How does a small protein grip a helical surface where greasy side chains lie right beside charged ones? Burying hydrocarbon is favorable, but taking water away from a charge is costly unless a partner replaces it. That was the problem posed by this DUF2267 domain-containing protein from Archangiaceae, and the binder was a nanobody. Every structure here was computed, and every verdict on binding came from a prediction of the interface, not an experiment.

The target sequence was: MSLKISREQMQAMVQNSEAMFLTALERLVRSEHAAVVADLPAELLQEMLRQACAAAKRYGMADPPDIAGFVMLMFEFGPQFHEHPAIHAVLTETSLPAHQRLQAVARNTAEPVWRAVEATLHKQRWFEGD

The starting nanobody was: DVQLVESGGGLVQPGGSLRLSCAASESISNVDSLAWYRQGPGEQRELVAVIIFGDLIRYADSVKGRFTISRDNAKNMVYLLMSNLRPEDTAVYYCNRRRSGPWGQGTQVTVSS

The two are predicted to dock like this:
């Protein structure tokens, strides 16, 4: 039997503590992006996830599923994907709910933008500075 | 142990439609990332569509507006509804949970008059 964490379960876990949310998020990332995180110590991955959640919150994301969605996009497209001007413009359109902004990034970002983001993936950093 | 089996391919005329199916041997959920890829003759495999974290969906530019990815968690299925098919869509289509890993046999789509 495999453990799977739904969006609804993620919501409930935040009620109990940040530590439980980060644990759930770590399990999700290890399941979905094993190749990226396979050799990372648990403490390092937890700090990466804290920083990723902080980045989501700086865009005004408050609901746990939205934060988790943003974090999953960071693992899918790179930790600095949101810094590309075309993507940043969509994420800062705060007249739209956070979920709609995330959907628009995924669905409406043009292929040349994704190629530019992917071309820099090896230079992207999870932590500010170095 | 996780098996992903593609089906639903075939020969279709330009402008036609097909629905591809991907059956998983274990439960899928809204938290799993599931994708369709394709590989044409002499080409590299390319992303067609991906569902990330349940409902964050990206399409390749070449298929936007024509293809729709969807999932049915109760049936443990992912679908790719293809419409207004063009000869350039001719390829073997693959379903995969990850960017890398074992590929299935795929399902052949041929768009020809």
């Amino acid at each position: 039997m495999s453990l799977k964490i739904s969006r609804e379960q993620m919501q409930a876990m935040v009620q109990n503590s940040e530590a439980m949310f980060l644990t759930a998020l770590e399990r999700l990332v290890r399941s979905e992006h094993a190749a990226v995180v396979a050799d990372l110590p648990a403490e390092l991955l937890q700090e990466m996830l804290r920083q990723a959640c902080a980045a989501a919150k700086r865009y005004g994301m408050a609901d746990p599923p939205d934060i988790a969605g943003f974090v999953m996009l960071m693992f899918e497209f790179g930790p600095q994907f949101h810094e590309h001007p075309a993507i940043h413009a969509v994420l800062t359109e705060t007249s739209l709910p956070a979920h709609q902004r995330l959907q628009a990034v995924a669905r409406n970002t043009a292929e040349p933008v994704w190629r530019a983001v992917e071309a820099t993936l090896h230079k992207q950093r999870w932590f500010e500075g170095d | 142990d996780v098996q992903l089996v593609e089906s639903g391919g075939g020969l279709v005329q330009p402008g036609g439609s097909l629905r591809l199916s991907c059956a998983a041997s274990e439960s899928i959920s809204n938290v799993d990332s599931l994708a369709w890829y394709r590989q044409g003759p002499g080409e590299q495999r390319e992303l067609v569509a991906v569902i990330i974290f349940g409902d964050l969906i990206r399409y390749a530019d070449s298929v936007k507006g024509r293809f729709t990815i969807s999932r049915d968690n109760a049936k443990n299925m992912v679908y790719l509804l293809m419409s207004n098919l063009r000869p350039e869509d001719t390829a073997v289509y693959y379903c995969n949970r990850r960017r890398s890993g074992p590929w299935g046999q795929g399902t052949q789509v041929t768009v020809s008059s």

Numbering runs sequentially along each chain, with no antibody scheme, and all mutations were in the nanobody.

The first mutant combined Ser29 to Val, Val31 to Phe and Ser33 to Arg in CDR1 with Tyr59 to Asn in CDR2, and it scored above the start. Position 33 kept its backbone hydrogen bond to the target's Glu32, while the long, positive arginine added a salt bridge to the target's Glu76. That plausibly offset lost packing on the target's Lys4, Ile5, Ser6 and Leu28, though no mutation was isolated. This became the current lead.

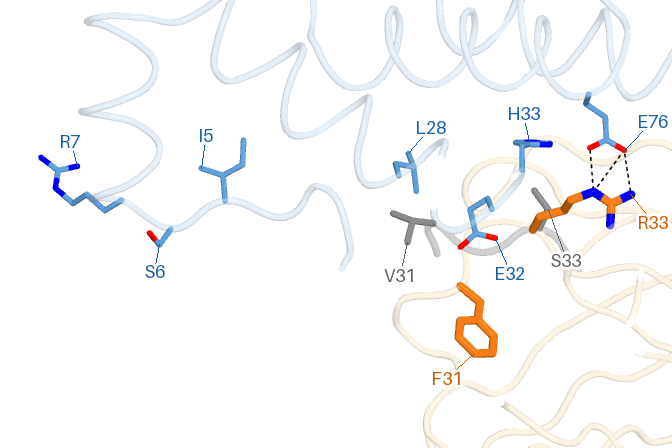
Ser33 to Arg and Val31 to Phe near the target's Leu28, Glu32 and Glu76, with old side chains gray, new ones orange and target residues blue. Throughout, dashed lines are the polar contacts of just the one model drawn; the description keeps to bonds found in a majority of the models.

Asn30 to Ser, Phe31 to Asp, Ile52 to Arg and Arg97 to Ser together scored far below the current lead. No reliable pose emerged. Ile52, in CDR2, had rested on the target's Met72, Leu73, Glu76 and Phe77, a mostly oily patch that probably suited arginine poorly. Serine also could not replace Arg97's salt bridge to the target's Glu32.

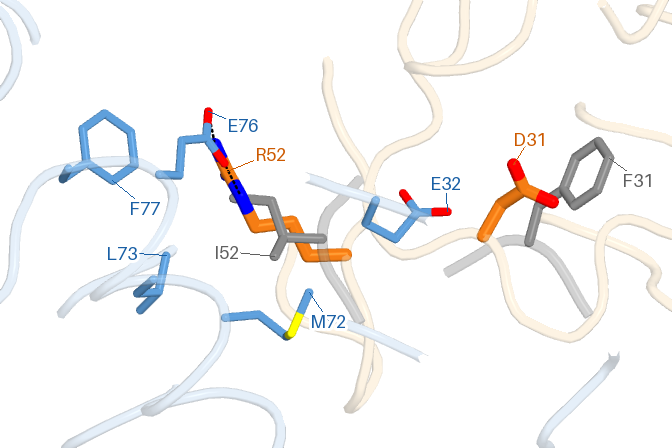
Ile52 to Arg and Phe31 to Asp, with the target's Glu32, Met72, Leu73 and Phe77.

Arg33 to Thr, alone, was expected to give a far weaker binder. The model could no longer place the nanobody confidently. Threonine cannot form the salt bridge to the target's Glu76, but the starting design had docked with serine here, so threonine's branching or the surrounding mutations may also have mattered.

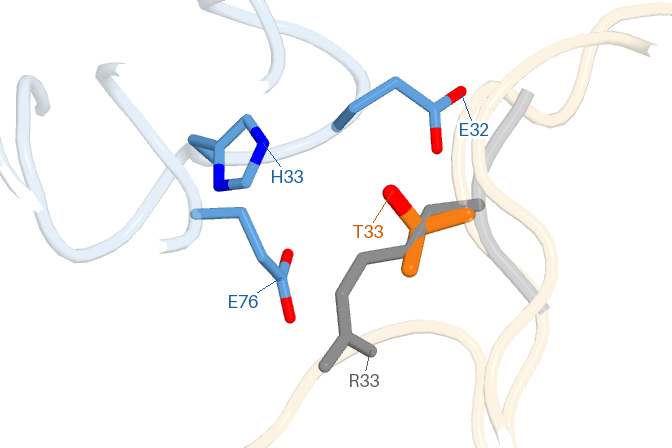
Arg33 to Thr, laid onto the earlier pose, beside the target's Glu32 and Glu76.

With Asn59 to Tyr, the score rose above the current lead's. Asparagine had made no lasting contact, whereas the restored tyrosine lay against the target's Arg107, and the nanobody's Arg98 gained packing on the target's Glu32. A broad ring probably offered the arginine a surface that a short amide could not. This mutant took over as the current lead.

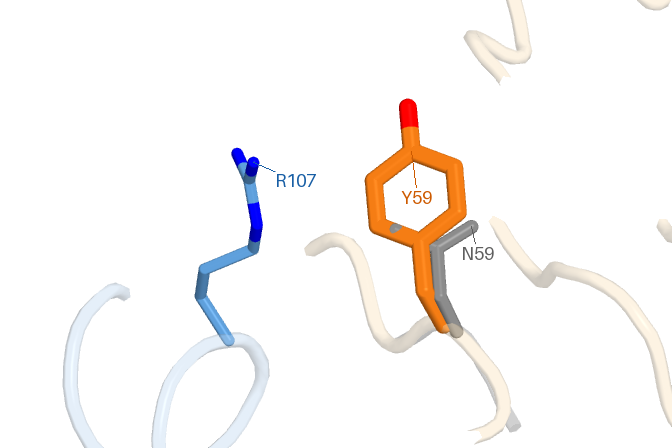
Asn59 to Tyr beside the target's Arg107.

Val29 to Ser, Asn30 to Leu and Asp32 to Gln gave what was expected to be a stronger binder. Neither Ser29 nor Leu30 held a steady contact. Gln32 kept aspartate's packing on the target's Leu28 and backbone hydrogen bond to its Glu32, without putting a negative charge beside that glutamate. Relief of repulsion was a likely, though unisolated, explanation. All three mutations were carried forward.

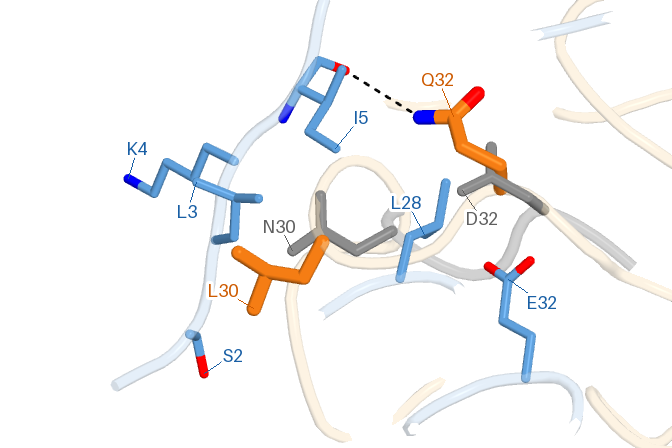
Asp32 to Gln and Asn30 to Leu near the target's Lys4, Leu28 and Glu32.

A mutant carrying Arg33 to Glu, Ile52 to Arg, Asp55 to Leu and Arg99 to Trp scored far below the current lead. It had no dependable pose. Both arginines that had paired with the target's Glu76 were gone, one replaced by an acid, and leucine could not reproduce Asp55's hydrogen bonds to the target's His99 and Gln103. Any of the four might have contributed.

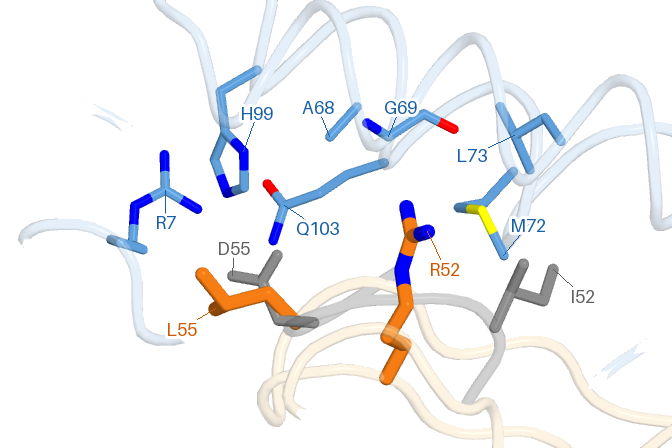
Ile52 to Arg and Asp55 to Leu, laid onto the earlier pose, with the target's Met72, Leu73, His99 and Gln103.

Glu26 to Thr, Phe31 to Thr and Ile52 to Ala were expected to make a much weaker binder. Position 26 had no stable contact either way, and Phe31 had only grazed the target. Alanine, however, lost all of isoleucine's packing, and Asp55's original hydrogen bonds disappeared too. Missing hydrophobic bulk at 52 seemed the likeliest cause.

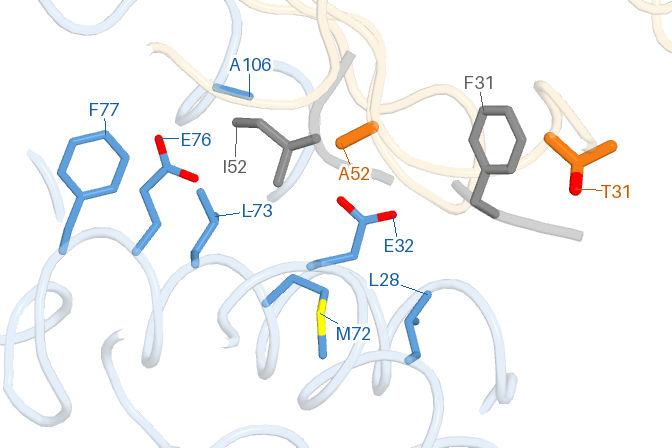
Ile52 to Ala and Phe31 to Thr, with the target's Leu28, Met72, Leu73 and Phe77.

The combination of Glu26 to Asp, Leu30 to Val, Arg33 to Trp and Asp55 to Phe scored far lower than the current lead. Its placement was uncertain. Positions 26 and 30 had made no lasting contacts, so suspicion fell on the aromatic rings, which replaced charged partners of the target's Glu76, His99 and Gln103.

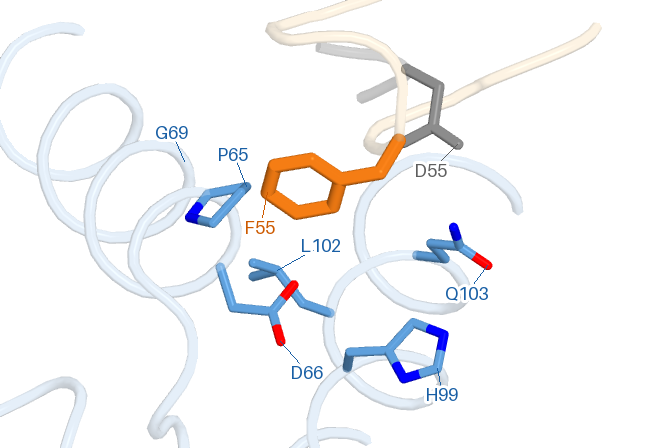
Asp55 to Phe near the target's His99, Leu102 and Gln103.

For Arg33 to Thr, Ile57 to Thr and Arg99 to Lys, the expectation was a far weaker binder. No convincing complex formed. Arg99, in CDR3, had hydrogen-bonded to the backbone of the target's Phe75 and Glu76, and lysine keeps the charge but offers fewer donors. Still, Thr33 had already proved damaging alone, so lysine could not be judged.

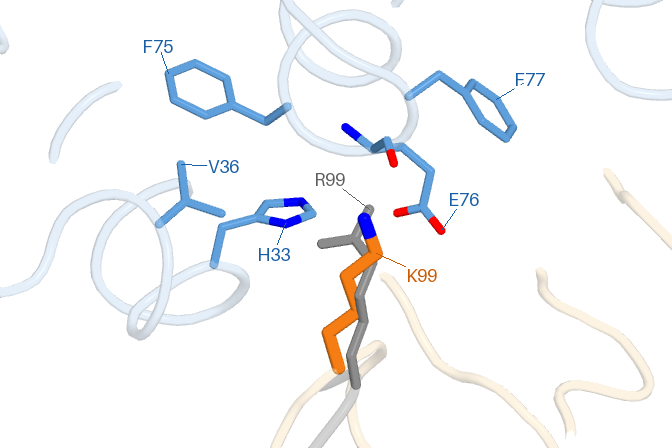
Arg99 to Lys, laid onto the earlier pose, beside the target's Phe75 and Glu76.

Ser29 to Val, Leu30 to Arg, Phe53 to Ile and Ile57 to Leu scored far beneath the current lead. In CDR2, Phe53 had spread across the target's Leu28, Ala68, Gly69 and Met72, where the small residues leave room for a flat ring. Isoleucine reached only Met72, which probably hurt, and Arg33 lost its hold on the target's Glu32. Leu57 preserved the backbone-to-backbone hydrogen bond with the target's Arg107.

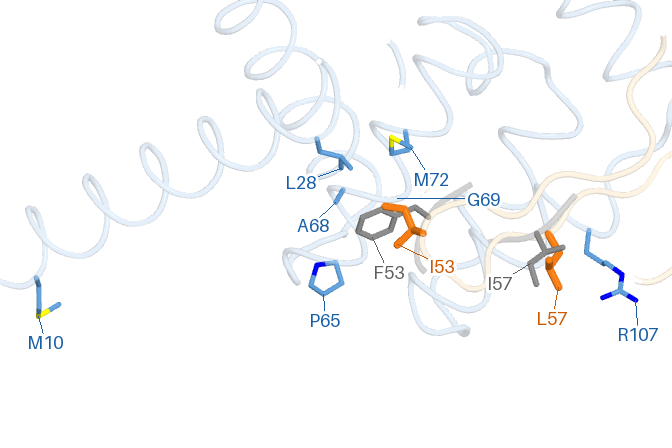
Phe53 to Ile and Ile57 to Leu, with the target's Leu28, Ala68, Gly69, Met72 and Arg107.

A far weaker binder was also expected from Phe53 to Trp, Arg58 to Met and Arg99 to Tyr. The nanobody docked differently, with Trp53 against target residues including Val36, Phe75 and Trp126. Arg58 had packed on the target's Phe77 and Trp114 while pairing with its Glu111. Removing that charge and Arg99's may have released the original pose.

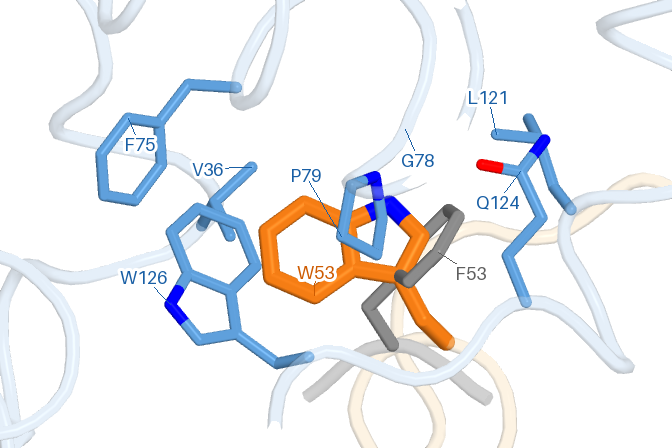
Phe53 to Trp, with the old binder laid onto the new pose, near the target's Val36, Phe75 and Trp126.

Ser29 to Lys scored below the current lead. Neither side chain touched the target consistently, and packing shifted only a little at the nanobody's Gln32 and Arg33. The contacts did not explain the drop.

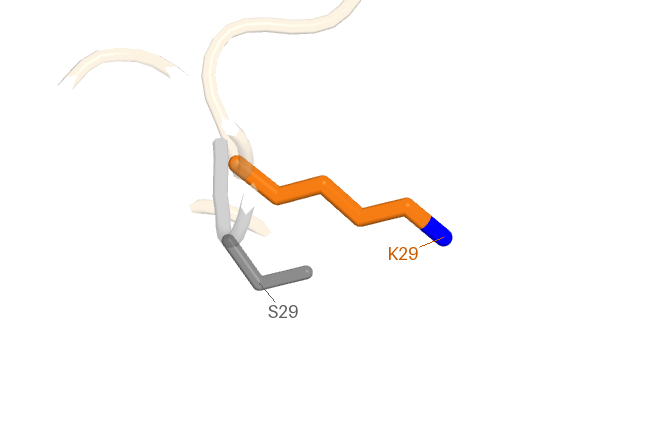
Ser29 to Lys, with no target residue close enough to draw.

Val50 to Asn, Ile57 to Gln and Arg99 to His yielded a mutant that scored far below the current lead. Its pose was unresolved. Val50 had only brushed the target's Glu76, and position 57 had bonded through its backbone. Histidine, short and mostly neutral, was probably a poor substitute in Arg99's salt bridge, though the other mutations shared suspicion.

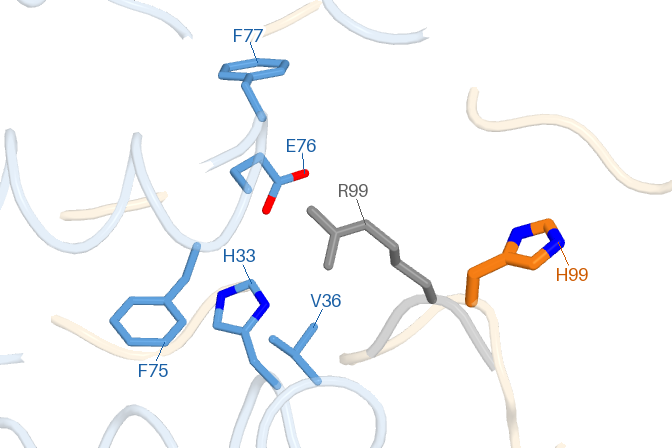
Arg99 to His, laid onto the earlier pose, beside the target's Phe75 and Glu76.

Ser29 to Ala, Leu30 to Pro and Arg98 to Leu were expected to weaken binding greatly. The model settled on no trustworthy arrangement. Arg98, in CDR3, had hydrogen-bonded to the backbone of the target's Ser31, which a leucine side chain cannot do, and proline may have distorted CDR1.

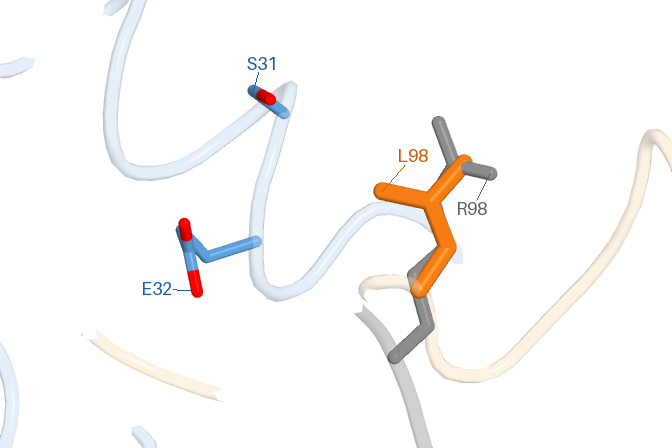
Arg98 to Leu beside the target's Ser31 and Glu32.

On its own, Arg58 to Tyr scored below the current lead. The pose changed, leaving tyrosine on the target's Pro41 and Leu44, as methionine had been. Both substitutes could pack, but neither could form the salt bridge to the target's Glu111, suggesting that arginine's charge helped orient the nanobody.

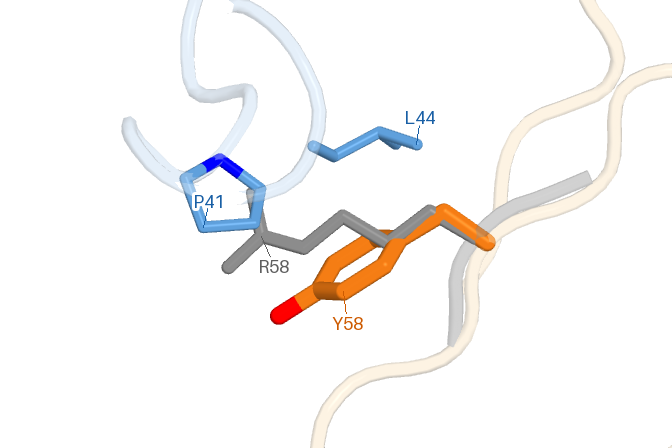
Arg58 to Tyr, with the old binder laid onto the new pose, beside the target's Pro41 and Leu44.

The best design overall was therefore the fifth mutant, which differed from the start by Asn30 to Leu, Val31 to Phe, Asp32 to Gln and Ser33 to Arg. It scored far above the start, with a confidently modelled interface.

Its sequence was: DVQLVESGGGLVQPGGSLRLSCAASESISLFQRLAWYRQGPGEQRELVAVIIFGDLIRYADSVKGRFTISRDNAKNMVYLLMSNLRPEDTAVYYCNRRRSGPWGQGTQVTVSS

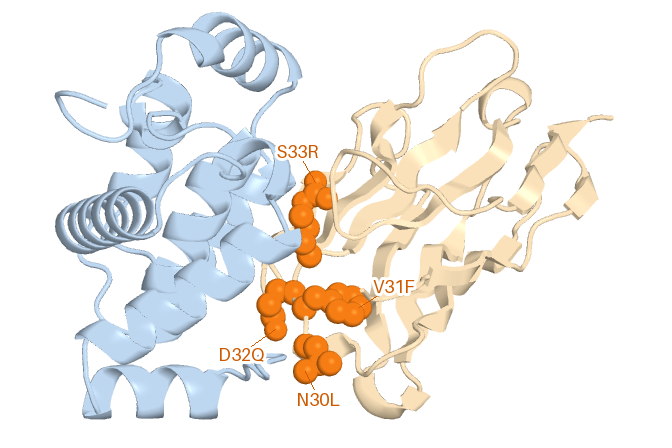
The final complex, with the target pale blue, the binder pale orange and side chains that differ from the start as orange spheres.

So what did this target want? The predictions favored a hydrophobic center in CDR2, with Ile52 and Phe53 covering the surface around the target's Met72. Leu56, never varied, packed alongside on the target's Leu73 and Leu102. Around that center they favored matched polar partners: Arg33 and Arg99 for the target's Glu76, Arg58 for its Glu111, Asp55 for its His99 and Gln103, and Arg97 and Arg98 for its Ser31. They also preferred tyrosine at 59 and, apparently, neutral glutamine at 32.

The predictions argued against threonine at 33, lysine at 29 and tyrosine at 58, each tested alone. Less directly, from combined mutations, they warned against shrinking or charging the hydrophobic center, placing acids beside the target's glutamates, and trading the surrounding charged residues for greasy ones.